Interviewer: The target is the high potential iron-sulfur proteins family profile domain-containing protein from Halobacteria: MAAGPSRPRRPRRRRSRRVRPGAVPEAYATATSLDGTQRNPDSLSSQEAVSYQDEPSEGRQCSTCRYYIEDKNGDGVGACAIVAGEIAPEGYCVSYVEYEG

The starting binder is a nanobody, numbered sequentially along its chain: AVQLQASGGGFVQPGGSLRLSCAASGFPVQFFNMGWFRQAPGKEREFVSAIIVLEDTTYYADSVKGRFTISRDNSKNTVYLQMNSLRAEDTATYYCAAGPAERTDYDDEGGYLYWGQGTQVTVSS

A model of the two together, with the target as the first chain:
């Protein structure tokens, strides 16, 4: 758990796990990803099922994935149309597909 | 936790039909490549059929084309294999598998991350 109570301009907090694998803020519940996929809260992979990690893999990361939902509340993390929980923009999972926008 | 549960196998006479089911939990099947493989005793496991997410396309091994049909029911989170005109050489344990959407090597076991336990199909007089 995070236990450092002072903070808040920009310390090492970027590397701490800010991602919550559980529920997402309501703004993401049925939001639409970069490629237009609408999130369905009843039809999501767990982060474990897709081997989610909070660092990129070979230059691939969530912020360039078709399923990414950009930060909507200013916290610096987003969500995924197909994976449960909060998703770091620099994260990665095995369901990654590059968004060709 | 991810689970794949194959079912629907059994004994059938040559020329008969069976429908296999692969019920998935832990992920929605429409976002994963889904495949069927089979293994007869003493033989290597071989590709049977797959649905590939990126192409929204189905593929079949030559030995089953025209006889088997793979399909998906997203509301039940289940993939099916309809097997018609069964032959003795179709006797095998049938396995369903799920793999990452980025993979296009649909007929290679290495393209699949999760595997079910299998269901036995026996075609005999």
């Amino acid at each position: 758990m995070a236990a450092g109570p002072s903070r808040p301009r920009r310390p090492r907090r970027r590397r701490s796990r800010r991602v919550r694998p559980g529920a997402v803020p309501e703004a993401y519940a049925t939001a639409t990803s970069l490629d237009g996929t609408q999130r369905n809260p009843d039809s999501l992979s767990s982060q474990e099922a897709v081997s989610y990690q909070d660092e990129p893999s070979e230059g691939r990361q969530c912020s360039t994935c078709r399923y990414y939902i950009e930060d909507k509340n200013g916290d610096g993390v987003g969500a995924c149309a197909i994976v449960a929980g909060e998703i770091a923009p620099e994260g990665y999972c095995v369901s990654y597909v590059e968004y060709e926008g | 936790a991810v689970q794949l549960q194959a079912s629907g196998g059994g004994f059938v006479q040559p020329g008969g039909s069976l429908r296999l089911s692969c019920a998935a939990s832990g992920f929605p099947v429409q976002f994963f490549n889904m495949g069927w493989f089979r293994q007869a005793p003493g033989k290597e496991r071989e590709f049977v059929s797959a649905i590939i997410v990126l192409e929204d396309t189905t593929y079949y091994a030559d030995s089953v084309k025209g006889r088997f049909t793979i399909s998906r029911d997203n509301s039940k989170n289940t993939v099916y294999l309809q097997m018609n005109s069964l032959r003795a050489e179709d006797t095998a344990t049938y396995y369903c598998a799920a793999g990452p959407a980025e993979r296009t090597d649909y007929d290679d076991e290495g393209g699949y991350l999760y595997w079910g336990q299998g269901t036995q199909v026996t075609v005999s007089s």

Designer: Every structure and binding effect here is inferred by computation, not measured.

Interviewer: What does P28->N do in the binder's CDR1 loop?

Designer: It is disfavored by the calculation. Asparagine frees the backbone from proline's ring and offers hydrogen bonds, but neither version has a reliable placement on the target, so contacts cannot explain the result. The starting sequence remains the working design.

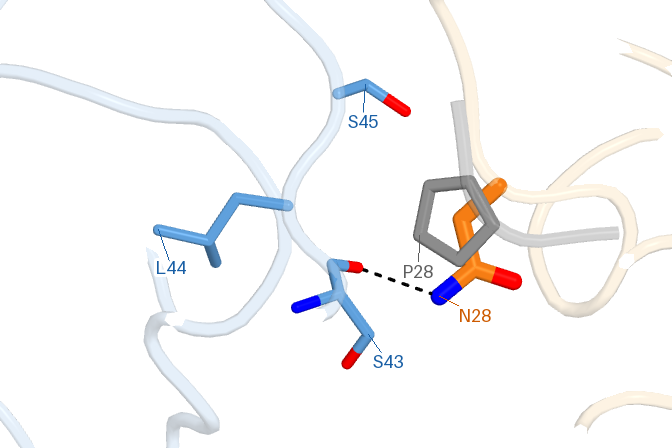
P28->N is shown with the old side chain gray, the new one orange, and target S43, L44 and S45 blue. In every panel, a dashed line is a polar contact in that particular model; a bond that most other predictions lack is treated as absent in the text.

Interviewer: How about V53->Y and L54->Y in CDR2, with Y114->I in CDR3?

Designer: The combination underperforms in silico and is dropped. It adds aromatic bulk to one loop and removes it from another. The binder's position is still uncertain, and no single change can be blamed.

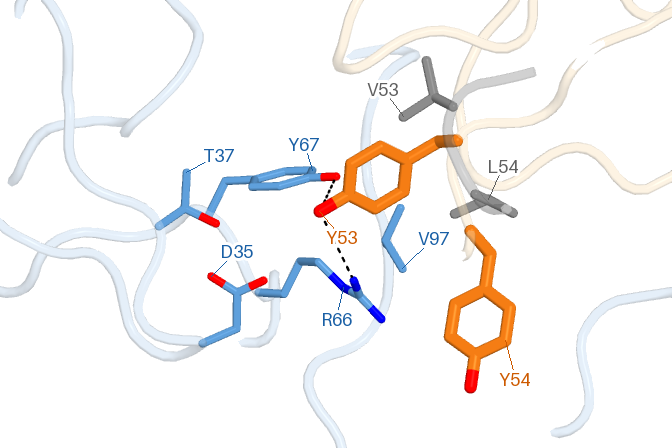
V53->Y and L54->Y appear with target D35, T37, R66, Y67 and V97.

Interviewer: And P100->H in CDR3?

Designer: Predicted affinity decreases, so proline stays. Histidine is larger and more polar, but there is no dependable interface in which to judge that difference.

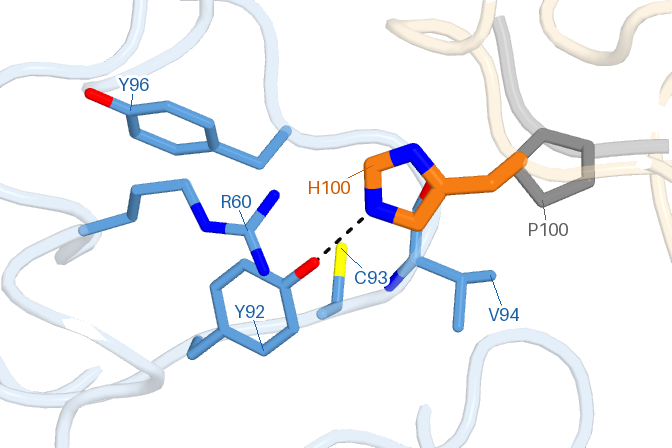
P100->H is drawn with target R60, Y92, V94 and Y96.

Interviewer: What comes of F27->N, L54->E and L113->V, one in each CDR?

Designer: Together they are expected to hurt, and none is kept. All three reduce hydrophobic surface, though with the docking unresolved, the cause is unclear.

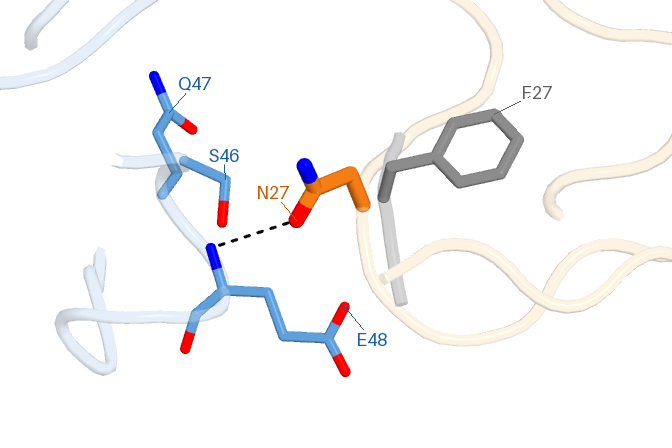
F27->N is shown with target S46, Q47 and E48, the old binder overlaid on the new pose.

Interviewer: What about P28->H and F32->G in CDR1, plus P100->W in CDR3?

Designer: The calculation disfavors this set, leaving the working design as it is. Removing two prolines and adding a glycine could loosen the loops, but no trustworthy complex is available to support that reading.

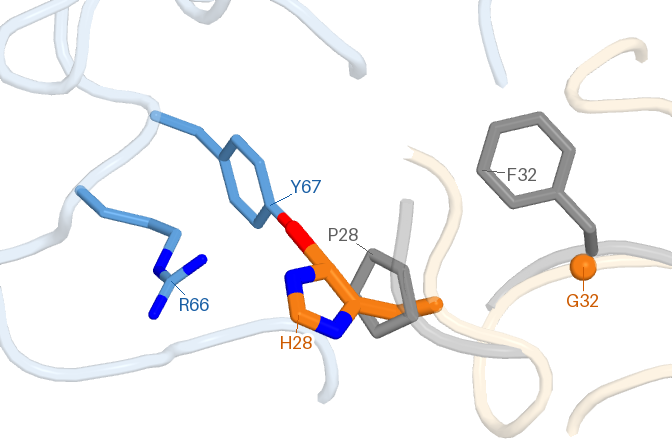
P28->H and F32->G appear with target R66 and Y67, the old binder superimposed on the new pose.

Interviewer: How does L113->W fare in CDR3?

Designer: Predicted affinity is about the same, and leucine stays. The larger ring leaves the binding mode undefined, so this round says little about what the position prefers.

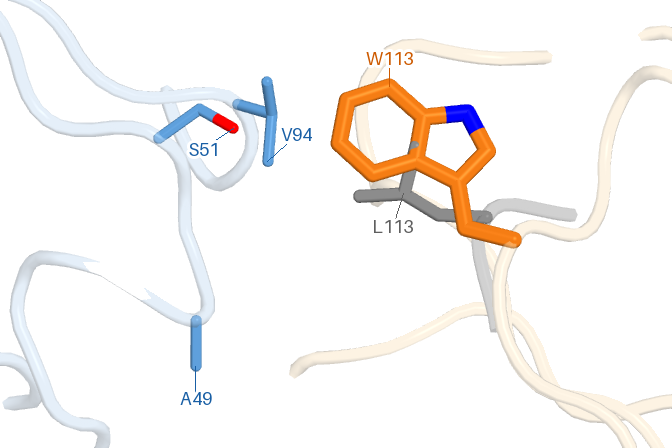
L113->W is drawn with target A49, S51 and V94.

Interviewer: What happens with G26->R, P28->N and F31->Y, all in CDR1?

Designer: Predicted affinity increases greatly, and this becomes the working design. The previously unplaced binder now has a well-defined position. The backbone of its R26 hydrogen-bonds to both the backbone and side chain of target S46. Binder N28 bonds through its side chain to the backbone of target S43, and through its backbone to target S45. Binder Y31 rests against target Y67 and I82.

A serine-rich target loop thus finds polar partners, while a hydrophobic patch receives a ring. The credit belongs to the set, especially as P28->N alone was disfavored.

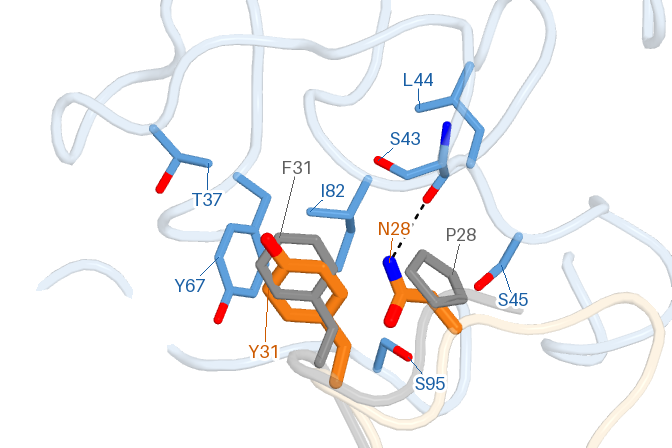
F31->Y and P28->N are shown with target residues including S43, S45, Y67 and I82.

Interviewer: What if R26->G restores the glycine in CDR1?

Designer: It underperforms badly in silico, so R26 stays. The bonds to target S46 disappear along with any reliable docking, showing that binder N28 and Y31 are not enough by themselves. Since those bonds use the binder's backbone, glycine could make them in principle. It may simply leave the loop too flexible.

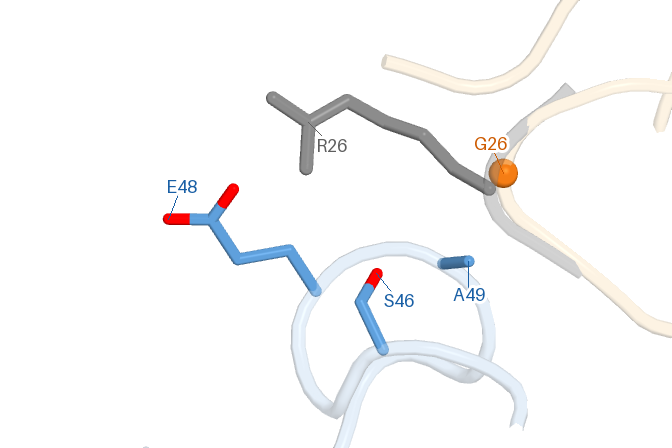
R26->G appears with target S46, E48 and A49.

Interviewer: And L113->Q in CDR3?

Designer: That is strongly disfavored by the calculation and is discarded. Binder L113 lies against target V94, whereas with glutamine the whole arrangement becomes uncertain. A polar amide is probably a poor cover for valine's nonpolar surface.

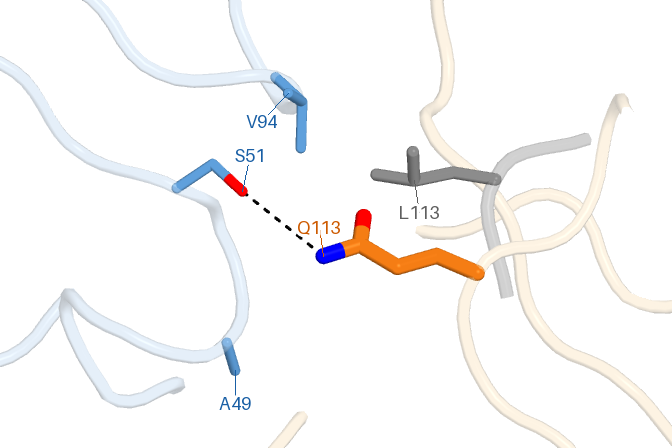
L113->Q is drawn with target A49, S51 and V94.

Interviewer: What does L113->M do at the same position?

Designer: It outperforms leucine in silico and joins the working design. Methionine touches the same target residue, V94, so no new partner accounts for the gain. Its unbranched, flexible chain may fit more comfortably while keeping the hydrophobic character that glutamine lacks.

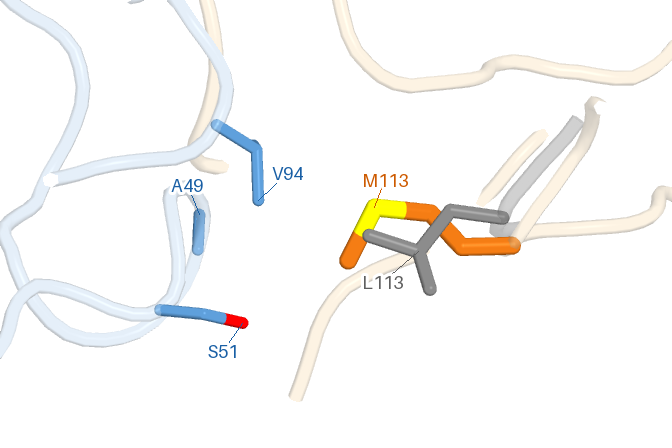
L113->M is shown with target A49, S51 and V94.

Interviewer: How about Y31->L in CDR1?

Designer: Predicted affinity decreases sharply, and tyrosine is retained. In the working design, binder Y31 sits against target Y67 and I82, and its backbone hydrogen-bonds to target S95. With leucine, the binder has no convincing placement. Being hydrophobic is apparently insufficient here, and the reach and flat face of a ring may matter.

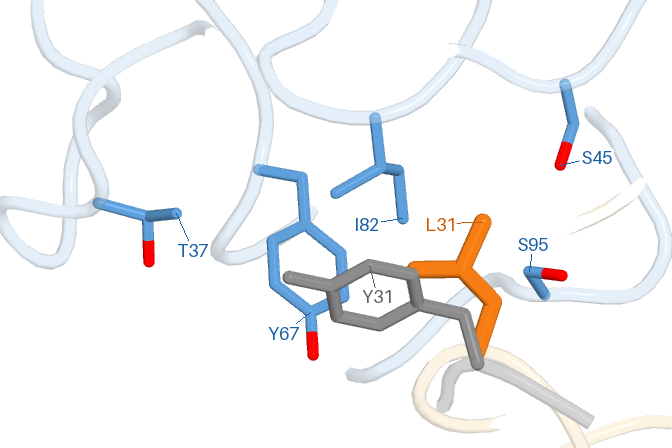
Y31->L appears with target T37, S45, Y67, I82 and S95.

Interviewer: What does Y114->I in CDR3 do on its own?

Designer: It is expected to hurt a great deal and is not adopted. Binder Y114 hydrogen-bonds to the backbone of A49, in a target helix. Isoleucine's short, nonpolar side chain cannot do that, and the modelled complex loses its definition. Either the hydroxyl or the ring could be important, since both go at once.

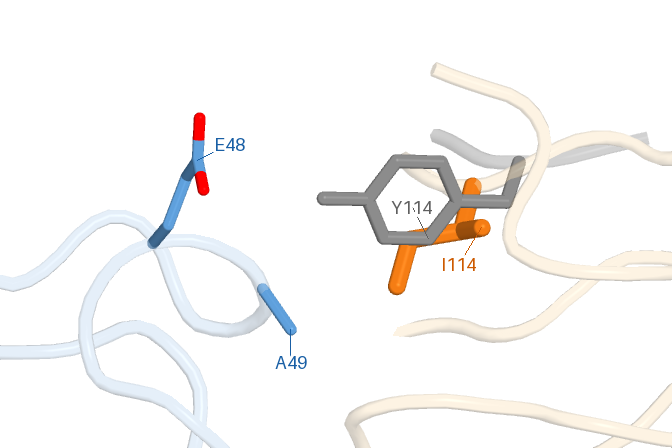
Y114->I is drawn with target E48 and A49.

Interviewer: And L54->I in CDR2?

Designer: The calculation is essentially indifferent, so leucine stays. Binder L54 leans on target V97, while isoleucine, which branches closer to the backbone, makes no lasting contact. That suggests this particular contact contributes little.

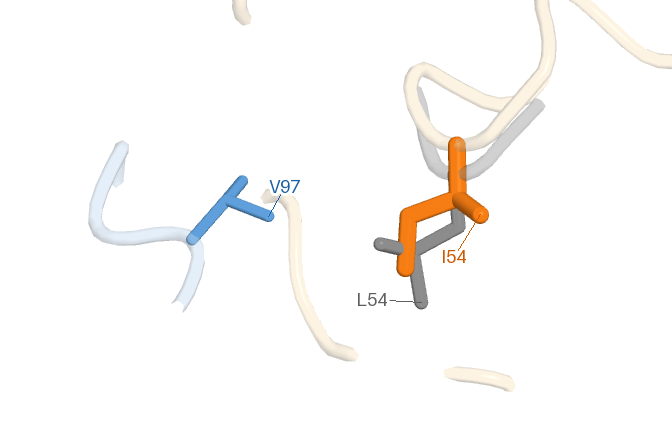
L54->I is shown with target V97.

Interviewer: What follows from R26->T and F32->I in CDR1, together with E102->L in CDR3?

Designer: The trio underperforms in silico and is set aside. In the working design, binder R26 pairs backbone to backbone with target S46 and also forms a salt bridge with target E48. Threonine only grazes target S45, S46 and A49. Binder F32 covers target V50 and V94, while isoleucine reaches only V94.

Binder E102 has a salt bridge to target R60 and a hydrogen bond to target Y92. Leucine merely lies against R60, without answering its charge. A new hydrogen bond from binder Y114 to target S51 apparently fails to offset these losses, whose separate costs are unknown.

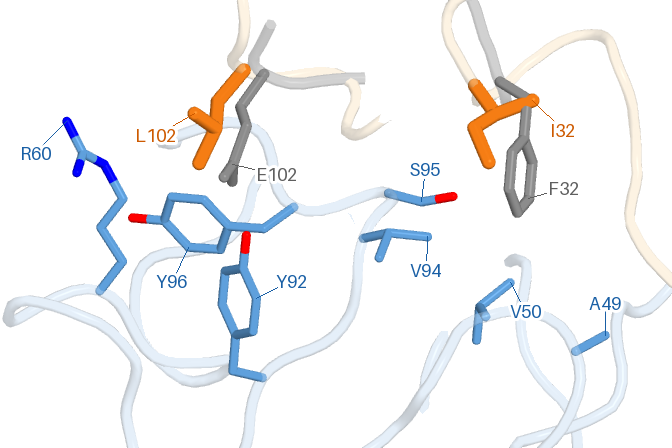
E102->L and F32->I appear with target residues including V50, R60, Y92 and V94.

Interviewer: What about E55->G in CDR2?

Designer: It is favored by the calculation and enters the working design. Neither residue keeps in contact with the target, so the contacts offer no explanation. Removing a negative charge or letting the loop turn more easily might help, but both ideas are conjecture.

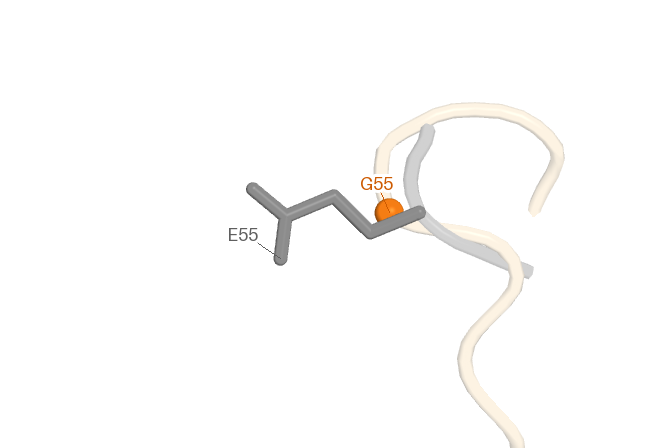
E55->G is shown with no target residue near enough to draw.

Interviewer: How does A101->P fare in CDR3?

Designer: Predicted affinity decreases, so alanine stays. Binder A101 makes a backbone-to-backbone hydrogen bond with target V94 and touches target S95. Proline still touches S95 and reaches target V97, but the bond is gone, plausibly because proline has no amide hydrogen to donate.

The backbone of binder Y31 also loses its bond to target S95. Added packing, of binder E102 against target V97 and binder Y114 against target A49, does not appear to compensate.

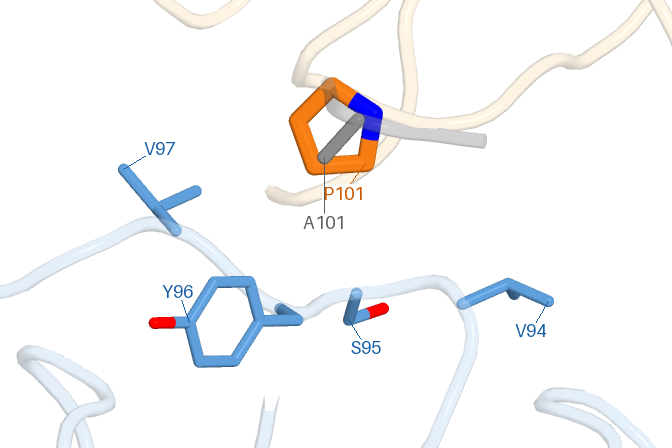
A101->P is drawn with target V94, S95, Y96 and V97.

Interviewer: Which design comes out best overall?

Designer: The one carrying G26->R, P28->N, F31->Y, E55->G and L113->M. It far outperforms the start in silico, and its interface is predicted with confidence.

Its sequence is: AVQLQASGGGFVQPGGSLRLSCAASRFNVQYFNMGWFRQAPGKEREFVSAIIVLGDTTYYADSVKGRFTISRDNSKNTVYLQMNSLRAEDTATYYCAAGPAERTDYDDEGGYMYWGQGTQVTVSS

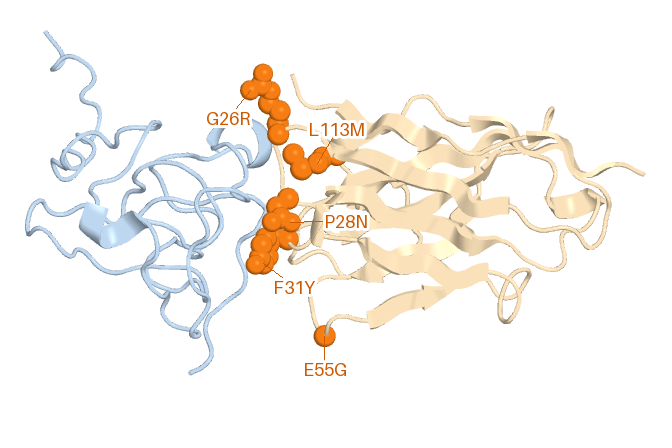
The whole final complex shows the target in pale blue and the binder in pale orange, with side chains that differ from the start as orange spheres.

Interviewer: What does this target want from a binder?

Designer: The predictions favor a CDR1 that hydrogen-bonds along target S43, S45 and S46, here through binder R26 and N28 in combination with Y31. They favor aromatic rings alongside, with binder Y31 against target Y67 and I82, and binder F32 across target V50 and V94, although F32 is never changed alone.

In CDR3, they favor a flexible hydrophobic side chain at binder 113, where methionine joins binder P100 around target V94. Binder 101 should keep a backbone able to bond to that valine, and binder 114 a tyrosine reaching the backbone of target A49, a residue that binder framework V2 also touches. An acidic side chain at binder 102 complements target R60, though its own contribution is not isolated. CDR2 seems to carry less of the interface, accepting leucine or isoleucine at 54 and favoring glycine over glutamate at 55.

In the binder, the predictions argue against glycine at 26, polar glutamine at 113, aliphatic replacements for the tyrosines at 31 and 114, and proline at 101, where extra packing comes at the expense of backbone hydrogen bonds.